# Review of a minibinder against an RNase H type-1 domain-containing protein

The starting design was a 94-residue minibinder that set its strands, loops and first helix against an RNase H type-1 domain-containing protein from Schleiferilactobacillus. All structures and effects on binding described here were computed, not measured.

Target sequence: MIRLQTDGAFAPDGLAGAGIVWQQGAKRHTQSVPLTVQDNHAAEFKAAQLGFELLNDAGLKNEIVQFTTDSKAVVTALQKRYSHGYAPELAALLAVTDQFRLVFPKWVPKKTTHQVHELAQQALQRQRDQN

Starting binder sequence: QNVTPILRVRKRGDRFELTAAAVDDDGTVQEFNKSALVSDDELAEVLRAHVGDPDEVSVHVEDGNTIHIESKSGERRTYTVPDNGAPVDIRPLQ

The two are predicted to dock like this:
């Protein structure tokens, strides 16, 4: 079983970043990725998509994945396979998650996601520092 | 928010069939598009992560059909999965 956590960050200046943490047993992997997205919810969907793409690149699509995020929008959209405002982002996410043996999304409070939040903010801040 | 995540569990020979699903506030169950066949050990691992913090929960499968769940806080649940393939729906603790 794989535990995957993602967070998307979006700032008022339009910069965005993804934080990704995944683990299998005692092995833990982290990534901090710049994003190009239009708002905070799009950042959360894209961060989730990138998280599952990393698992796929690692050859882990035959594993069962627990996916956690503090985005109720992403969790609800995955559970219902529908999003009123983010249909293209959801479609891109489902194209990846549908390749996995089993995915069960779980919402968690923001206070439990400090590492992925810091990783997302770091990716966002690196773009700002390059100006 | 108006959905509760559940795992729907069915007995399939010597394995279990797991389906991720959600229950709306009105009690409507919406299943995800996939199920997976799992062993007893895989079922126990998935349930620990589903029902709570995997470090705070123990799960044991007895006789290939009886699921025992216990938290460190002392909450206990027992589920017997019917051999006829009828599902059991398992919610998070609390």
């Amino acid at each position: 079983m794989i535990r995957l956590q993602t967070d998307g960050a979006f700032a008022p200046d339009g910069l965005a970043g993804a934080g990704i943490v995944w683990q299998q047993g005692a092995k833990r992997h982290t990534q901090s990725v710049p994003l190009t997205v239009q708002d905070n919810h799009a950042a959360e969907f894209k961060a989730a998509q990138l998280g599952f793409e990393l698992l796929n690149d690692a050859g882990l699509k035959n594993e069962i994945v627990q996916f956690t995020t503090d985005s109720k929008a992403v969790v609800t959209a995955l559970q219902k396979r529908y999003s009123h405002g983010y249909a293209p982002e959801l479609a891109a996410l489902l194209a990846v998650t549908d390749q996995f043996r089993l995915v069960f999304p779980k919402w968690v409070p923001k206070k439990t996601t400090h590492q992925v939040h810091e990783l997302a903010q770091q990716a966002l801040q690196r773009q700002r520092d390059q100006n | 928010q108006n959905v509760t995540p559940i795992l729907r569990v069915r007995k399939r020979g010597d394995r279990f069939e797991l389906t991720a699903a959600a229950v709306d506030d009105d009690g409507t169950v919406q299943e995800f598009n996939k199920s997976a066949l799992v062993s007893d050990d895989e079922l126990a691992e998935v349930l620990r992560a589903h029902v709570g913090d995997p470090d705070e929960v123990s799960v044991h499968v007895e006789d290939g059909n009886t699921i025992h769940i216990e938290s460190k806080s002392g909450e206990r649940r027992t589920y017997t999965v019917p051999d006829n393939g009828a599902p059991v729906d398992i919610r998070p603790l609390q």

Binder A20, A36, V46 and A49 covered a hydrophobic patch formed by target M1, I64, L102 and F104. Binder K34 hydrogen-bonded to the backbone of target D98 and F100, while binder E42 and the L37 backbone held target R101. At the polar edge of the site, binder A22, F32 and N33 lay against target Q79 and R81.

## Trial 1

Q30->Y, S35->D, V46->W and P54->Q together gave a large predicted loss. The variant could not be placed reliably on the target, so its contacts were unknown. Binder V46 had fitted among target M1, I64 and F104, where tryptophan may have been too bulky.

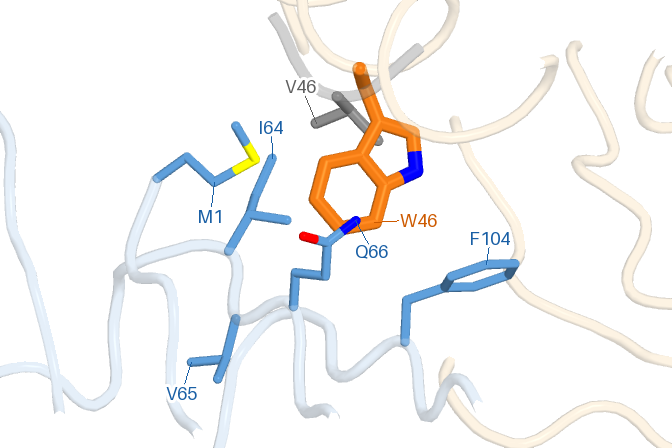
V46->W beside target M1, I64 and F104, with the old side chain in gray, the new one in orange and target residues in blue. Dashes in these pictures mark polar contacts in a single prediction; the text goes by what most predictions agree on, which may be fewer bonds.

## Trial 2

V3->L and F32->Q were expected to enhance affinity greatly. Binder V3 had only grazed target Q79, whereas the longer leucine reached T76, Q79 and K80. Binder Q32 traded aromatic packing on target Q79 and P105 for a hydrogen bond to the Q79 backbone. Either replacement could have driven the gain, and this variant became the working design.

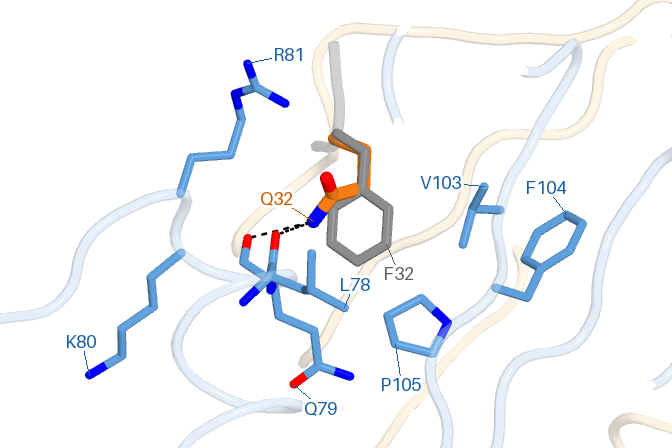
F32->Q beside target Q79, R81 and P105.

## Trial 3

The predicted effect of A22->Q, Q32->Y, S35->Y and P54->Y was negative. Binder Y32 packed against target L78, Q79 and P105, bonding to the backbone of L78 instead of Q79. The other replaced positions kept their partners. Binder L3 lost target Q79 and binder E45 lost target M1, which may have outweighed the added packing.

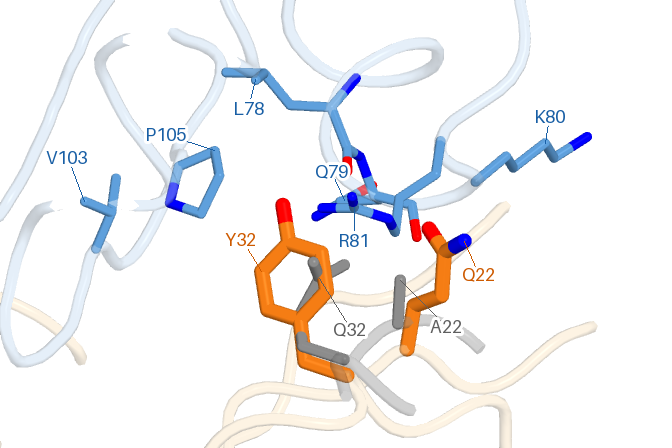
Q32->Y and A22->Q near target L78, Q79 and P105.

## Trial 4

A20->Y with V46->M was expected to reduce affinity sharply. Binder Y20 kept target F104 and added hydrogen bonds to Q79 and the P105 backbone, while binder M46 retained valine's partners. However, binder E42 lost its salt bridge to target R101, and binder R48 approached the like-charged target R3. The extra bulk may have disturbed the surrounding fit.

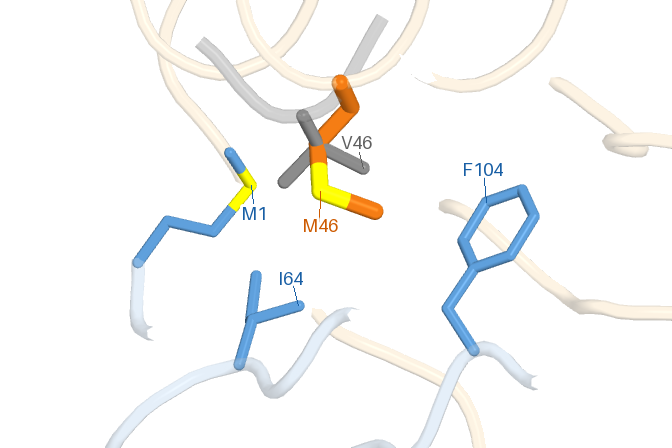
V46->M among target M1, I64 and F104.

## Trial 5

A36->L and E42->Q produced a large predicted loss. Binder L36 extended its packing from target L102 to I64 and R101, but neutral Q42 gave up the salt bridge to target R101 and found no stable partner. Losing that charge pair was a plausible cause, although binder L18, Q30 and Q32 also lost contacts.

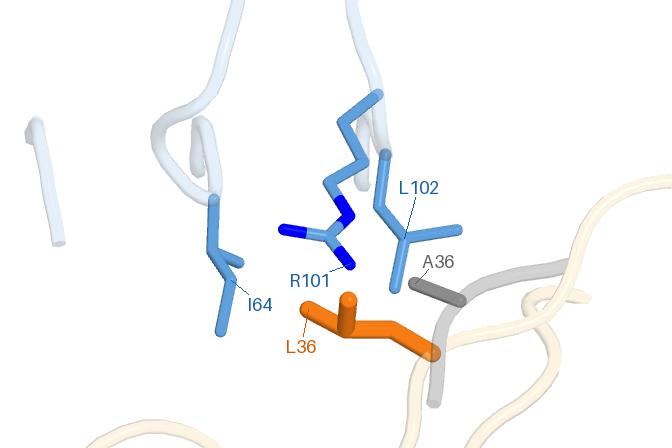
A36->L beside target I64, R101 and L102.

## Trial 6

A20->V, Q30->H, Q32->Y and N33->P brought a predicted gain. Binder V20 spanned target L102 as well as F104, and binder P33 settled against target R81. Binder H30 stayed on target K80, while Y32 exchanged the bond to target Q79 for one to the T97 backbone and packing on L102. Fuller coverage of the hydrophobic patch may have helped. All four replacements entered the working design.

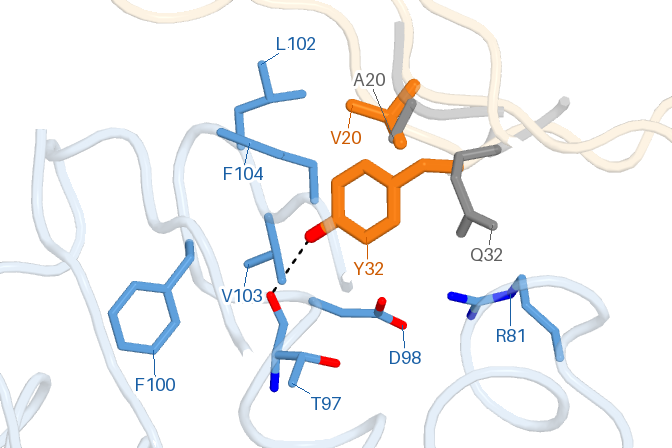
Q32->Y and A20->V near target T97, L102 and F104.

## Trial 7

For L3->S and L18->F, the predicted effect was strongly negative. Binder S3 lost leucine's packing on target Q79 and K80, probably for lack of reach. Binder F18 added target I64 to its L102 contact, but binder A49 left target F104. A new salt bridge from binder D24 to target K80 evidently did not compensate.

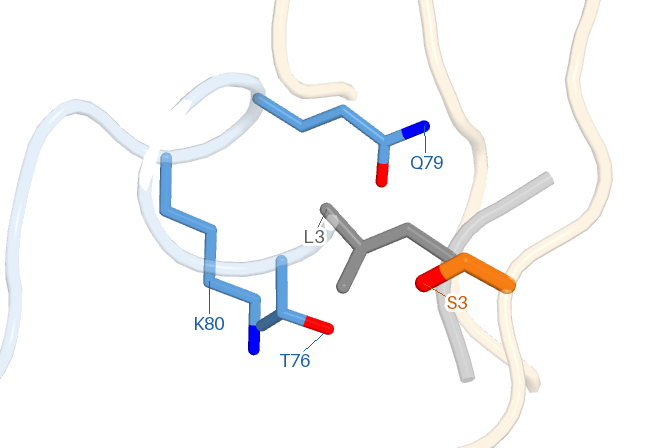
L3->S beside target T76, Q79 and K80.

## Trial 8

Q1->G, L3->K, V20->M and A36->E were expected to reduce affinity substantially. Binder E36 gained a salt bridge to target R101, but binder M20 moved from target L102 toward P105, and neither G1 nor K3 held a contact. Binder A22, H30 and P33 lost their packing along target Q79 to R81, suggesting that this edge had loosened.

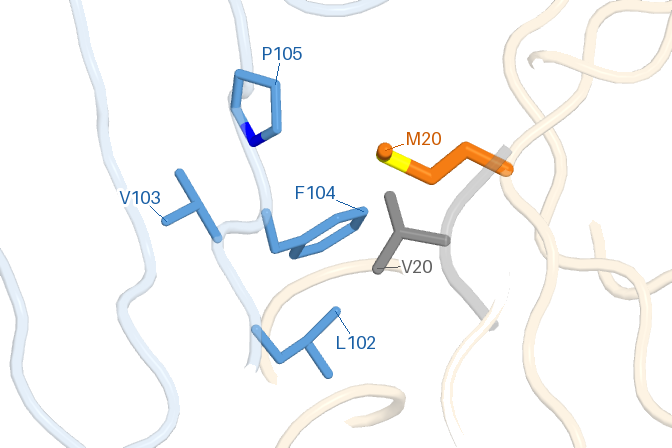
V20->M beside target L102, F104 and P105.

## Trial 9

V20->P and Y32->F led to a large predicted loss. Without a hydroxyl, binder F32 lost the bond to the target T97 backbone and lay on L78, Q79 and P105 instead. Binder P20 kept valine's partners, but proline lacks a backbone amide hydrogen and may have weakened its strand.

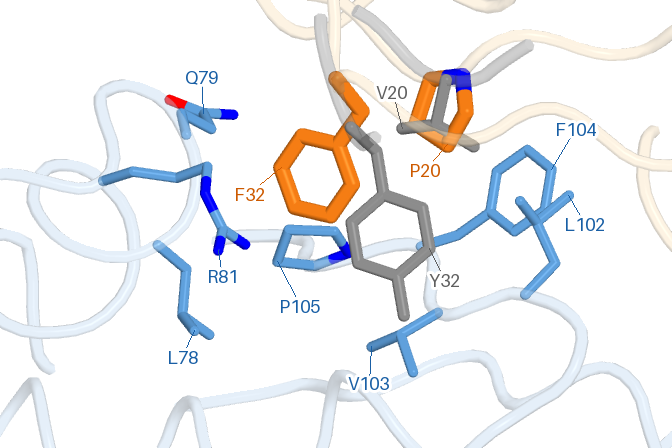
Y32->F and V20->P near target L78, Q79, L102, F104 and P105.

## Trial 10

Combining H30->D, E31->W, K34->Q and A36->F had a strongly negative predicted effect. Binder Q34 lost lysine's bonds to the backbone of target D98 and F100, and binder W31 found no partner. Although binder D30 paired with target K80 and binder F36 reached target F104, the binder shifted, drawing its L3 off target Q79 and K80. Lost anchoring or crowding could have been responsible.

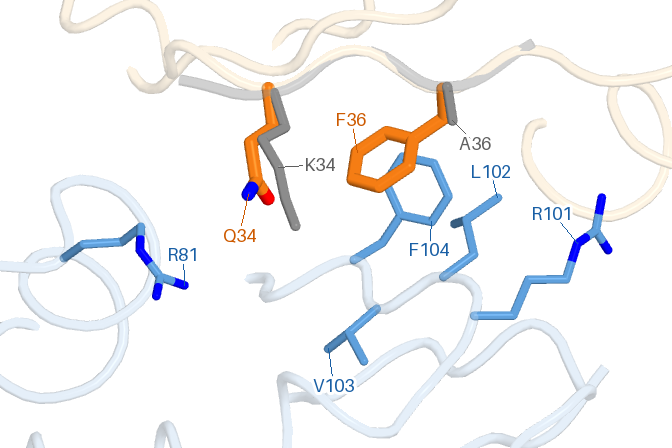
K34->Q and A36->F near target R81, L102 and F104, with the old binder superimposed on the new pose.

## Trial 11

L18->F, A22->I, V38->P and E42->R gave a large predicted loss. No dependable binding arrangement emerged, so contacts could not explain it. On chemical grounds, binder R42 might have repelled target R101, the former salt-bridge partner, and proline might have distorted the binder's fourth strand.

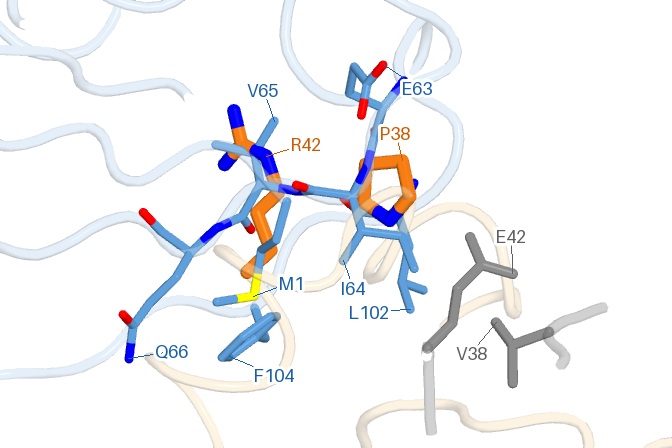
E42->R and V38->P near target E63, I64 and L102, with the variant superimposed on the earlier design's pose.

## Trial 12

V20->E and S35->Q were expected to reduce affinity greatly. Binder E20 lost target L102 and lay against F104 and P105, while binder Q35, like serine, only skimmed target R101. The likelier cost was placing a carboxylate on a hydrophobic surface with no countercharge.

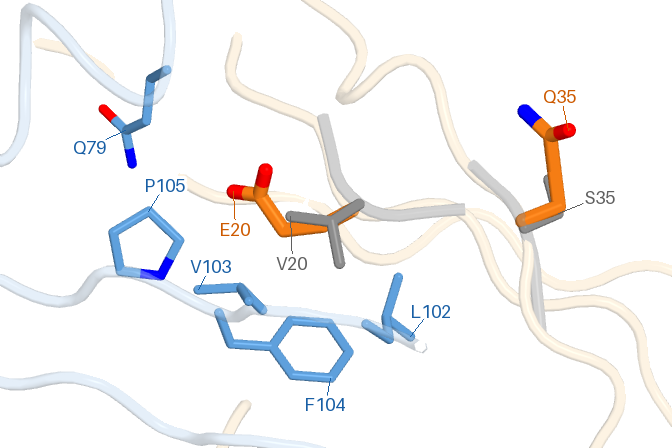
V20->E and S35->Q near target L102, F104 and P105.

## Trial 13

N2->D and E45->L left predicted affinity about the same. Binder D2 turned a marginal contact with target K72 into a salt bridge, and binder L45 rested on target M1 as glutamate had. A charge pair near a chain end may be too exposed to add much. Neither replacement was kept.

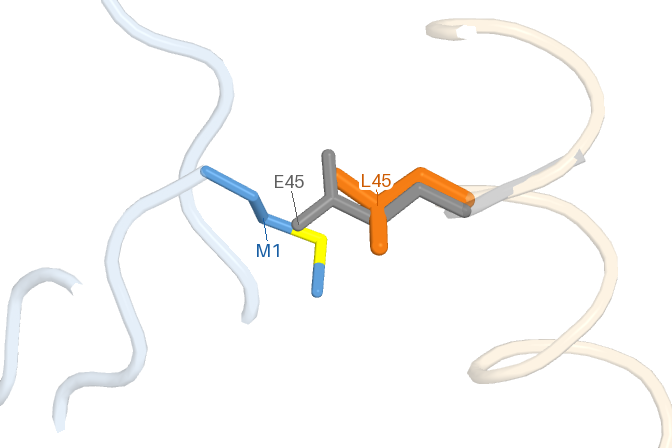
E45->L beside target M1.

## Trial 14

V20->E with E42->D caused a large predicted loss. The shorter binder D42 still paired with target R101, while binder E20 left target L102 and hydrogen-bonded to Q79. The binder changed position, and its L3 and A22 came away from target Q79. As in trial 12, charge at binder position 20 was a likely liability.

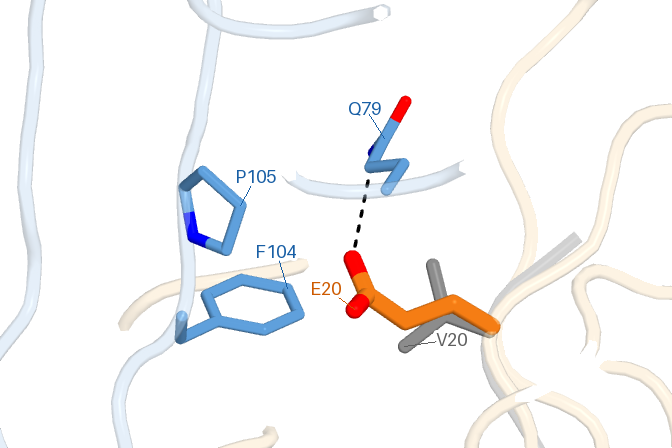
V20->E near target Q79, F104 and P105, with the old binder superimposed on the new pose.

## Trial 15

K34->S and V46->I were expected to reduce affinity. Binder I46 kept valine's contacts with target I64 and F104, whereas binder S34 lost the bonds to the backbone of target D98 and F100. Lysine's long reach to those carbonyls probably mattered, although the isoleucine could also have contributed.

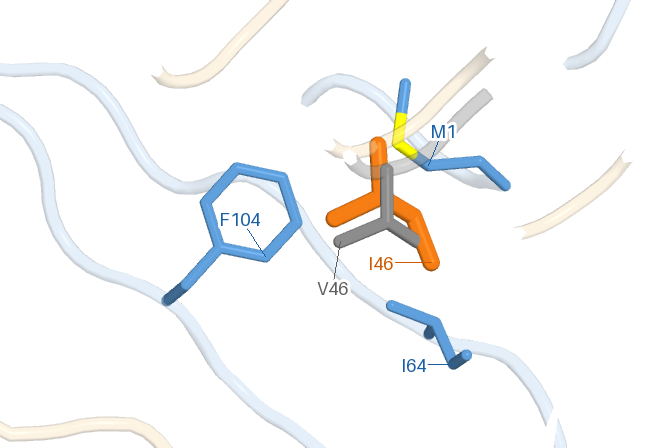
V46->I among target M1, I64 and F104.

## Trial 16

The predicted effect of H30->Y and Y32->Q was positive. Binder Y30 took over histidine's packing on target K80. Binder Q32 left target T97 and L102 to hydrogen-bond with the L78 and Q79 backbone and rest against R81. A flexible amide may have suited this polar edge better than a ring. Both replacements joined the working design.

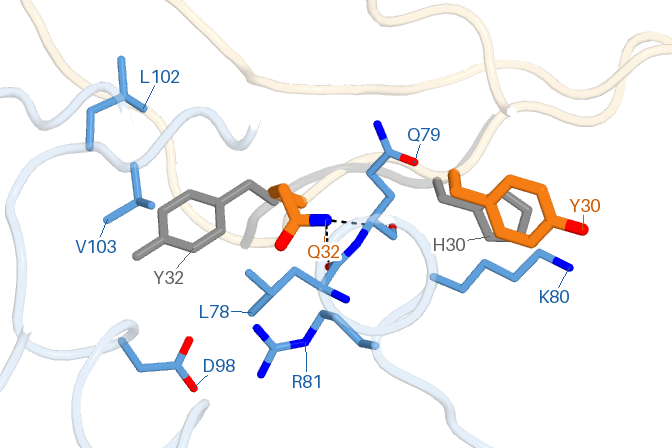
Y32->Q and H30->Y along target L78, Q79, K80 and R81.

## Trial 17

A22->L and H50->Y resulted in a predicted loss. Binder Y50 packed on target F104, which histidine had scarcely reached, and binder L22 stayed on target Q79. However, binder L3 lost target Q79 and binder Y30 lost target K80, so the larger side chain at position 22 may have displaced its neighbours.

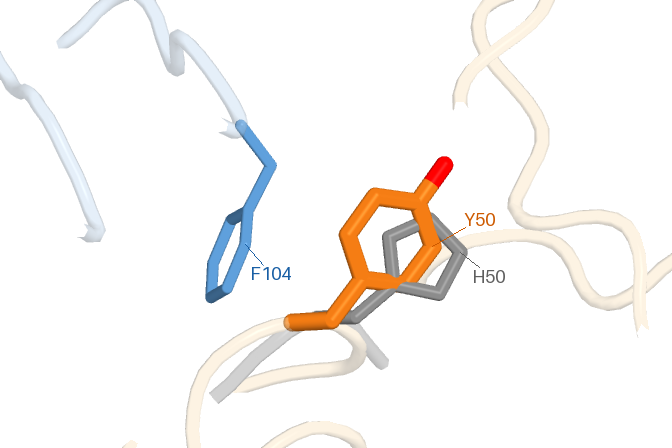
H50->Y beside target F104.

## Trial 18

With N2->Q and S35->L, the predicted effect was neutral. Binder Q2 moved from the fringe of target K72 onto W107, and binder L35 only brushed target R101 and L102. Both positions appeared peripheral, and the working design was unchanged.

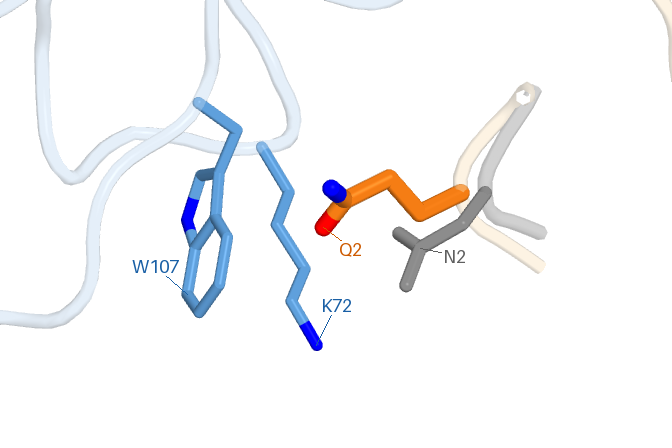
N2->Q near target K72 and W107.

## The resulting design

The variant from trial 16 ranked best overall, with a large predicted gain over the start and a confidently modelled interface. It carried V3->L, A20->V, Q30->Y, F32->Q and N33->P.

Final binder sequence: QNLTPILRVRKRGDRFELTVAAVDDDGTVYEQPKSALVSDDELAEVLRAHVGDPDEVSVHVEDGNTIHIESKSGERRTYTVPDNGAPVDIRPLQ

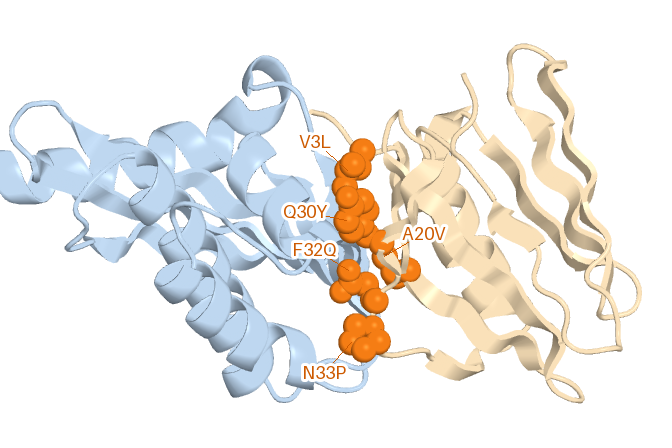
The whole final complex, with the target in pale blue, the binder in pale orange and side chains that differ from the start as orange spheres.

## What the predictions favored

Every trial combined replacements, so preferences at single positions remained inferences. Over target I64, L102 and F104, the predictions favored compact hydrophobic binder residues: valine at 20 and 46, and alanine at 36. Every variant that enlarged 36 or 46, or put tyrosine, methionine, glutamate or proline at 20, ranked lower.

Beside that patch, they favored keeping binder K34 to bond with the backbone of target D98 and F100, and binder E42 to pair with target R101. Along target L78 to R81, the preferred binder combination was leucine at 3, alanine at 22, tyrosine at 30 and proline at 33 for packing, with glutamine at 32 for hydrogen bonds to the target backbone. Tyrosine at 32 appeared in both a gain and a loss, so its value may have depended on its neighbours. Binder positions 2, 35 and 45 tolerated some change without clear benefit.

The predictions argued against bulk or charge over the hydrophobic patch, removing the binder's charged anchors, and adding contacts at the expense of packing on target Q79 and K80.